Our target is an antitoxin SocA-like Panacea domain-containing protein from an unclassified member of the Thermoproteota, and we may be looking at just one domain of it.

Here is its sequence: MARDADLSLLISTIYFSKGEIKGRKRLQKTVCILKYAHNIPFDFNFRPYFYGPYSEQLADAMNVLEAVGLVVEVEDPLPSGIIQYDYFLTKKGDKVAEDIVSKRVHDKNLLSTLKTAVAKISSLETSDLVVMAKSVIQ

We approach it with this nanobody: QVQLVESGGGLVQAEGSLRLSCLVSGDTSNVIFIGWYRQAPGKQREFVARITFIGVIEYADSVRGRFTISKDNSKKTLYLQMGSLQPEDTAVYYCRLQLFEYYWGQGTQVTVSS

Predicted structure:
């Protein structure tokens, strides 16, 4: 089960991504890079798989955020016929994230590091993130 | 309950322009985003553009720079200004409103002749 600290960091990650992350693959690689390359203290274990590192605990944490109405996963059919699953903060999730960032978080350096790291990751293609994620879990 | 009514489709020559409208009625208090999707004959419905509730705009790569999405909250209307239209833009264009659940309009046909 995900800790409250993990859920708070996840919500903040999506918040710093302008309230959305396009793709389950992108989410997994983003959090992996944040944990191992940027020392963000996620308590998710990532294991190598054919398509890069993956954490079942992270997937479970996202299910929790959806169940409590903070995040929604939206189906987005691609031109190839493949369905991509995108994550969005709800209005409730956005308010929770604002509270975490502005009022409730005691470690301002952690959130600043997270914001900066997310901004850098957000400028990269998902294929680049897969390569980066594979390199950081070794 | 939510209803979406698209309008503004039609036949246009290549390099031409069209403006699509989507009139929104009903309860939208918990909107995640509103946007445009399209479906060409024999293809899957695909994303075109959206605006989130915080105002973040995203475009599909195939339309970036040619199409502009906007909304007028006072008229409860979403717009898609389409410029530099090509035959490949021929499709039925659908308005989509995403809450926890999603809603589609019935669509409006856009046909671009060469």
């Amino acid at each position: 089960m995900a800790r409250d600290a993990d859920l708070s960091l996840l919500i903040s990650t999506i918040y710093f991504s302008k309230g959305e992350i396009k793709g389950r693959k992108r989410l997994q690689k983003t959090v992996c890079i944040l944990k191992y390359a940027h020392n963000i203290p996620f308590d998710f274990n990532f294991r190598p798989y054919f398509y890069g590192p993956y954490s079942e605990q992270l997937a479970d944490a996202m299910n929790v955020l959806e169940a409590v109405g903070l995040v929604v996963e939206v189906e987005d059919p691609l031109p190839s016929g493949i369905i991509q699953y995108d994550y969005f903060l709800t209005k409730k999730g956005d308010k929770v994230a604002e509270d975490i960032v502005s009022k409730r978080v005691h470690d301002k350096n952690l959130l600043s590091t997270l914001k900066t790291a997310v901004a850098k990751i957000s400028s990269l293609e998902t294929s680049d993130l897969v390569v980066m994620a594979k390199s950081v879990i070794q | 309950q939510v209803q979406l009514v698209e309008s503004g489709g039609g036949l246009v020559q290549a390099e031409g322009s069209l403006r699509l409208s989507c009139l929104v009625s009903g309860d939208t208090s918990n909107v995640i985003f509103i946007g445009w999707y399209r479906q060409a004959p024999g293809k899957q419905r695909e994303f075109v553009a959206r605006i989130t509730f915080i105002g973040v705009i995203e475009y599909a790569d195939s339309v970036r720079g040619r199409f502009t999405i906007s909304k007028d909250n006072s008229k409860k209307t979403l717009y898609l200004q389409m410029g530099s239209l090509q035959p490949e833009d021929t499709a039925v264009y659908y308005c989509r409103l995403q809450l926890f659940e999603y809603y589609w309009g019935q669509g409006t046909q856009v046909t671009v002749s060469s």

The site spans target strands carrying Glu20, Lys22, Val72, Val74 and Phe88, neighbouring loops with Lys18 and Thr90, and a helix with Lys91 and Asp94. Numbering runs sequentially along each chain, not by an antibody scheme. Every structure and binding effect here is computed, and none is measured.

We begin in the binder's CDR2, with isoleucine 54 to leucine, and the binder is predicted to bind more avidly. Isoleucine only grazes the target's Lys18 and Asp94; leucine also brushes Gly19, and the binder's Glu58 now rests against the target's Lys22. Moving the side chain's branch outward may suit this edge of the site. This becomes our working design.

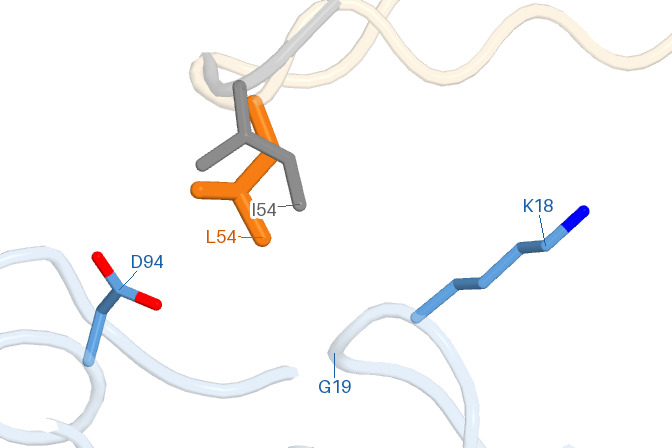
Isoleucine 54 to leucine near Lys18, Gly19 and Asp94, with the old side chain gray, the new one orange and target residues blue. Here and below, any dashes link polar atoms that lie close in one sampled model; the discussion ignores those that don't recur across predictions.

Phenylalanine 33 to methionine, in CDR1, is expected to render the binder far less potent than the working design. The ring lies against the target's Val74 and Phe88, and with methionine no reliable pose emerges. Both side chains are hydrophobic, so I infer that this patch prefers a flat, rigid ring. We keep phenylalanine.

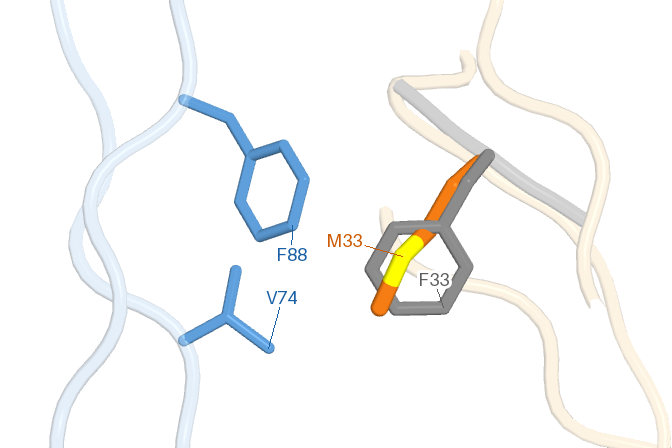
Phenylalanine 33 to methionine, with the target's Val74 and Phe88.

Now take phenylalanine 33 to valine, arginine 50 to leucine and threonine 52 to asparagine. The predicted verdict is strongly affinity-reducing. All three original residues touch the target's Phe88, and Arg50 also forms a salt bridge with its Glu20. The candidate cannot be placed with confidence, and we drop it without knowing which substitution costs most.

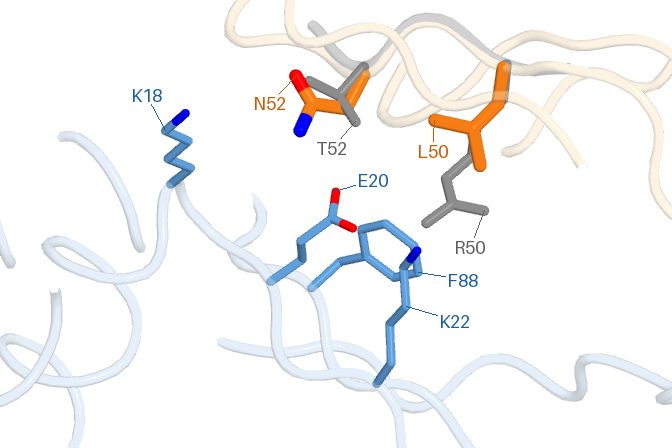
Arginine 50 to leucine and threonine 52 to asparagine, laid onto the earlier design's pose, with the target's Lys18, Glu20, Lys22 and Phe88.

We try phenylalanine 53 to histidine, leucine 54 to isoleucine and, in CDR3, glutamine 98 to leucine; modelled binding drops sharply. In the working design, Phe53 lies across the target's Leu89, Thr90, Lys91 and Asp94, while Gln98 meets its Val74. Smaller, more polar histidine may cover that surface poorly, but with several substitutions and no dependable pose, that is conjecture. None is kept.

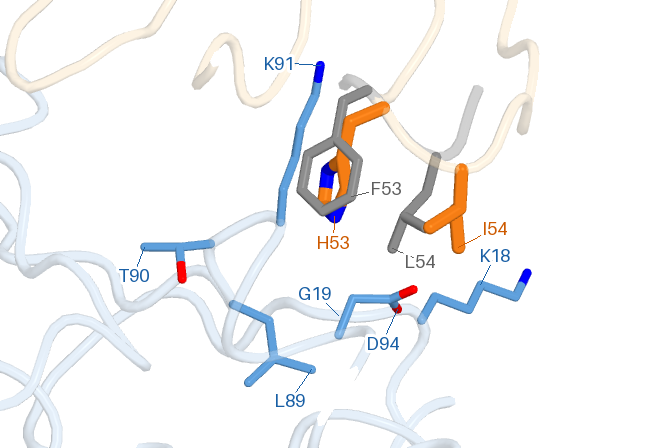
Phenylalanine 53 to histidine and leucine 54 to isoleucine, with the target's Lys18, Gly19 and Leu89 to Lys91.

The candidate with serine 29 to asparagine, phenylalanine 33 to tyrosine and phenylalanine 53 to methionine is predicted to be a weaker binder than the working design. It alters both interface rings along with Ser29, which has a backbone hydrogen bond with the target's Lys91. Its placement is too uncertain to reveal the cause, and we leave it behind.

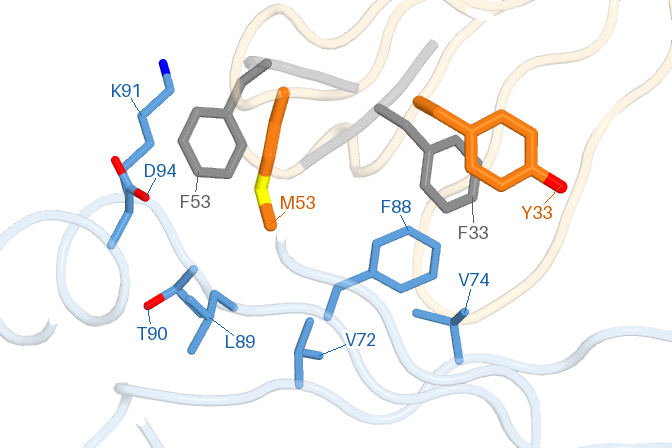
Phenylalanine 53 to methionine and phenylalanine 33 to tyrosine, with the target's Val74, Phe88, Thr90 and Lys91.

With arginine 50 to threonine alone, the binder is expected to bind far less avidly. Arginine reaches the target's Glu20 and leans on its Phe88, despite the like charge of Lys22 nearby. Short, neutral threonine yields no convincing pose, which suggests that reach and positive charge outweigh that repulsion. Arginine stays.

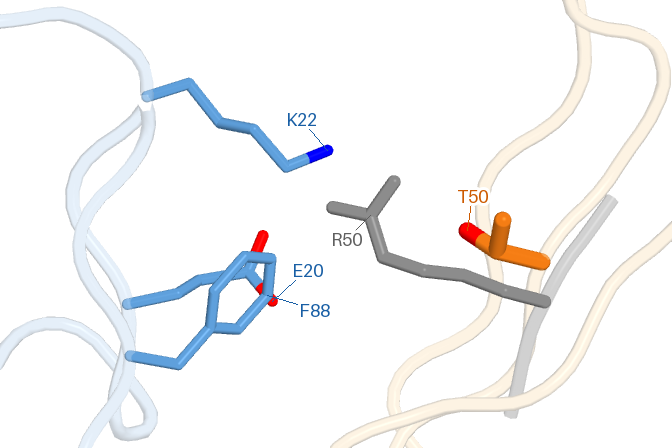
Arginine 50 to threonine, with the target's Glu20, Lys22 and Phe88.

Valine 31 to glutamate with phenylalanine 33 to tyrosine, both in CDR1, is predicted to render the binder more potent. Tyrosine retains the target's Phe88 but loses Val74, and the binder's Glu58 packs less against Lys22. Glutamate, like valine, only skims the target's Lys91, so the contacts do not explain the gain, though opposite charges may help. We carry both forward.

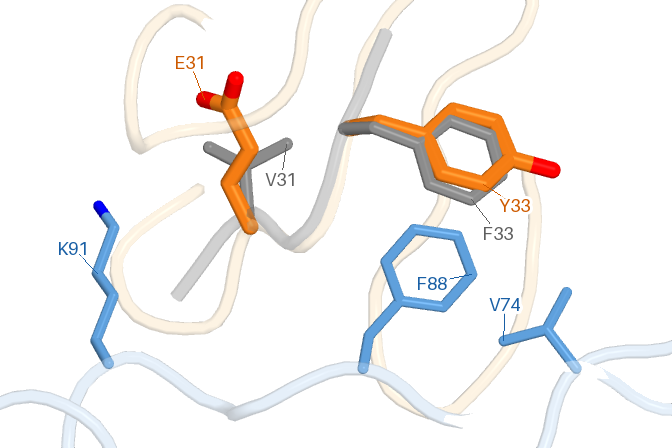
Phenylalanine 33 to tyrosine and valine 31 to glutamate, with the target's Val74, Phe88 and Lys91.

Next comes glutamate 31 to valine, with Tyr33 left in place. Our computed label is strongly affinity-reducing, even though the binder's Phe100 gains contact with the target's Thr90. Either residue at 31 scarcely meets Lys91, so attraction at a distance is a plausible explanation. This isolates the glutamate as important alongside Tyr33, and we retain it.

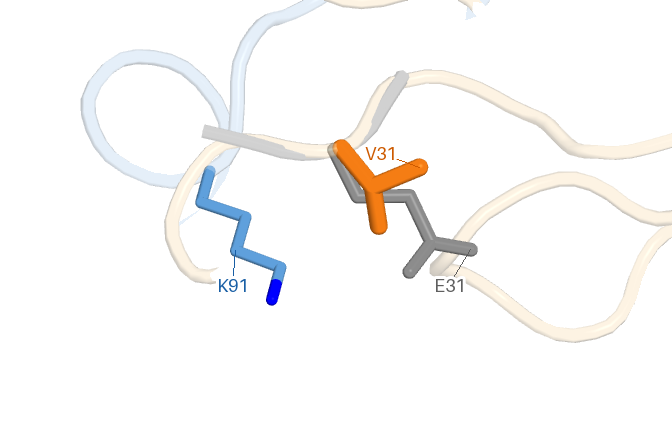
Glutamate 31 to valine, with the target's Lys91.

Next door we try asparagine 30 to aspartate; binding rises, by prediction. Neither side chain makes lasting contact with the target. Extra negative charge may suit a loop that lies by the target's Lys91, or may alter the loop's shape. Asp30 joins the working design.

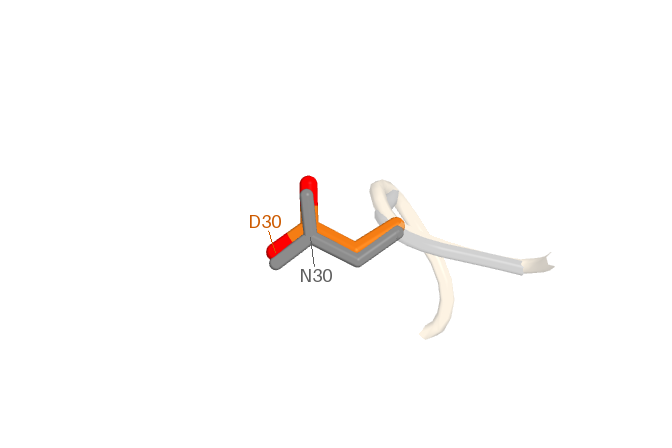
Asparagine 30 to aspartate, with no target residue close enough to draw.

Against that design, the candidate with isoleucine 32 to leucine, phenylalanine 53 to methionine and leucine 54 to valine is expected to be much the weaker binder. Ile32 ordinarily nestles against the target's Val72, Phe88 and Thr90, beside the surface Phe53 covers. Reshaping both may spoil the fit, but no trustworthy pose remains to tell us. We discard all three.

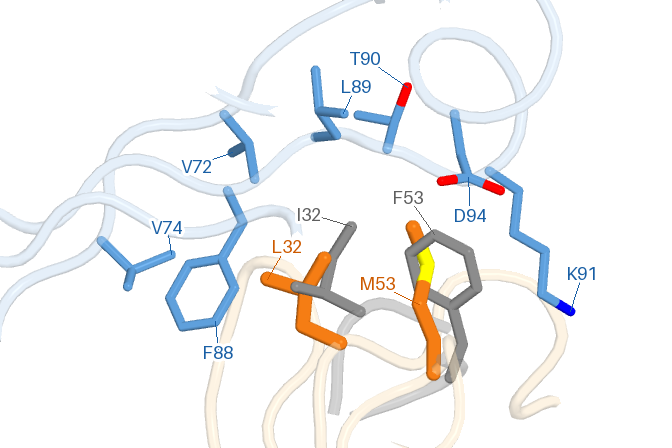
Phenylalanine 53 to methionine and isoleucine 32 to leucine, with the target's Val72, Phe88, Thr90 and Lys91.

With valine 56 to glutamate, in CDR2, the binder is predicted to bind less avidly. Valine sits lightly by the target's Lys18 and Glu20. Glutamate presses against Lys18 without forming a salt bridge, and perhaps brings its charge too near Glu20. We stay with valine.

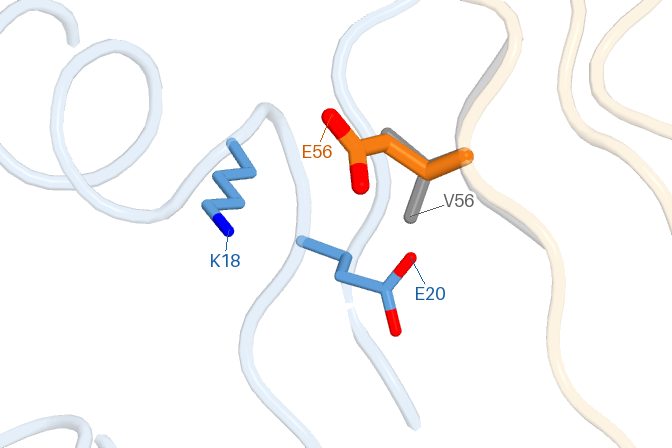
Valine 56 to glutamate, with the target's Lys18 and Glu20.

Tyrosine 33 to phenylalanine, together with glutamate 101 to aspartate and tyrosine 102 to proline in CDR3, is expected to make for a more potent binder. Phenylalanine recovers the target's Val74 while keeping Phe88, and the binder's Glu58 again lies against Lys22. Positions 101 and 102 have no stable target contact before or after, but could shape their loop, so the credit cannot be divided. All three go forward.

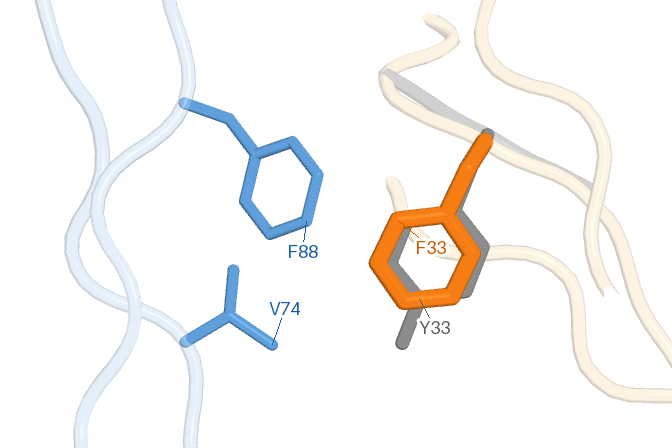
Tyrosine 33 to phenylalanine, with the target's Val74 and Phe88.

For serine 29 to tyrosine with phenylalanine 53 to valine, the prediction is strongly affinity-reducing. Both original residues engage the target's Lys91. Added bulk at 29 might crowd it, and valine might leave it uncovered, but the pose is too doubtful to say. The working design stands.

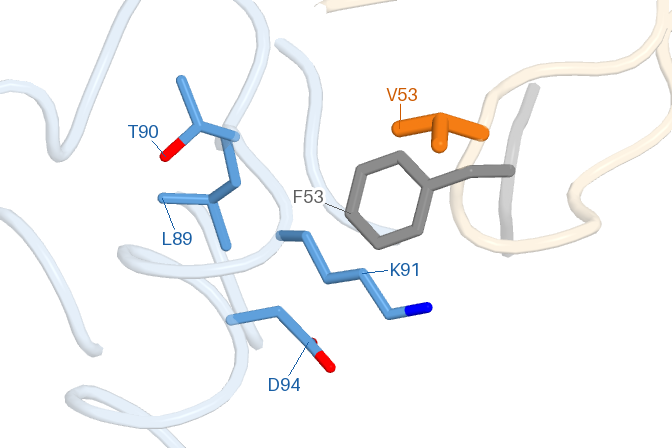
Phenylalanine 53 to valine, with the target's Leu89, Thr90, Lys91 and Asp94.

We try arginine 50 to threonine on the current design; predicted binding drops steeply. Threonine holds neither the target's Glu20 nor its Phe88, and the binder's Glu58 loses both its packing and its salt bridge with Lys22. Position 50 therefore seems to support a small network of charges, and we reject the substitution.

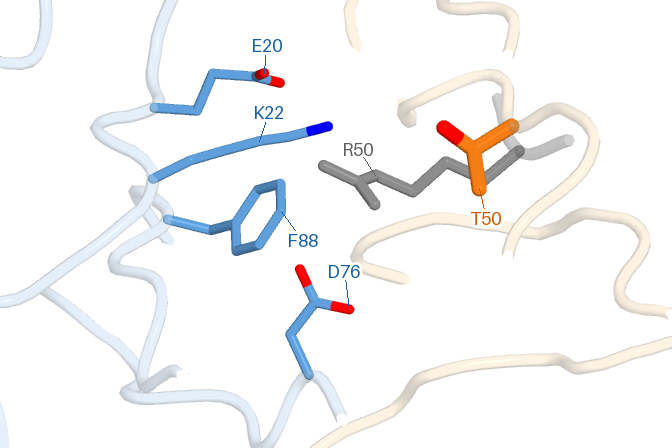
Arginine 50 to threonine, with the target's Glu20, Lys22, Asp76 and Phe88.

The candidate with arginine 50 to lysine and, in CDR3, phenylalanine 100 to alanine is modelled as a stronger binder than the working design. Lysine, also long and positive, preserves the bridge to Glu20 and the contact with Phe88. Alanine only grazes the target's Val72, where phenylalanine sat firmly. Elsewhere, the binder's Tyr37, Gln44 and Val56 settle against the target's Pro77, Gly81 and Lys18 respectively, while Thr52 leaves Phe88 and Glu58 packs less on Lys22. The binder may be reseating itself, though we cannot say which substitution is responsible. We keep both.

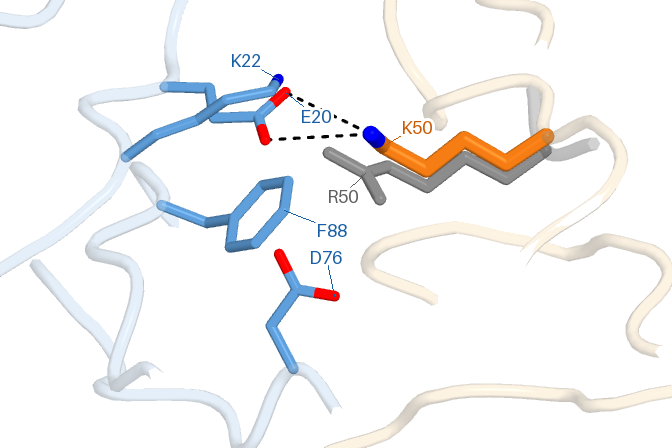
Arginine 50 to lysine, with the target's Glu20, Lys22, Asp76 and Phe88.

That gives our best design, confidently placed and predicted to bind far better than the start: QVQLVESGGGLVQAEGSLRLSCLVSGDTSDEIFIGWYRQAPGKQREFVAKITFLGVIEYADSVRGRFTISKDNSKKTLYLQMGSLQPEDTAVYYCRLQLADPYWGQGTQVTVSS

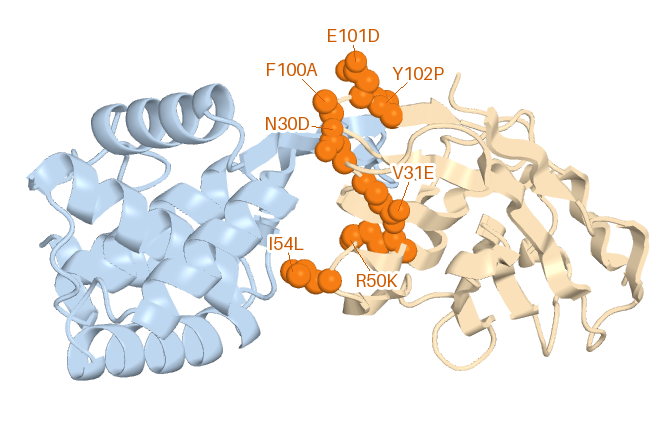
The final complex, target pale blue and binder pale orange, with side chains that differ from the start as orange spheres.

So what does this target want? The predictions favor a hydrophobic centre, with the binder's Ile32 and an aromatic ring at 33, phenylalanine in our best design, covering the target's Val72, Val74 and Phe88. They favor keeping Phe53 over Leu89, Thr90, Lys91 and Asp94, although it is never changed alone. They also favor a long, positive side chain at 50 for the target's Glu20, with the binder's Glu58 bridging to Lys22.

Around the edge, they favor acids at binder positions 30 and 31 and leucine at 54. The best design also has Ser29 hydrogen-bonding with the target's Lys91, Arg96 with the backbone of its Glu75, and Gln98 resting on its Val74. What the predictions discourage is giving up either ring, putting a short, neutral residue at 50, or placing glutamate at 56.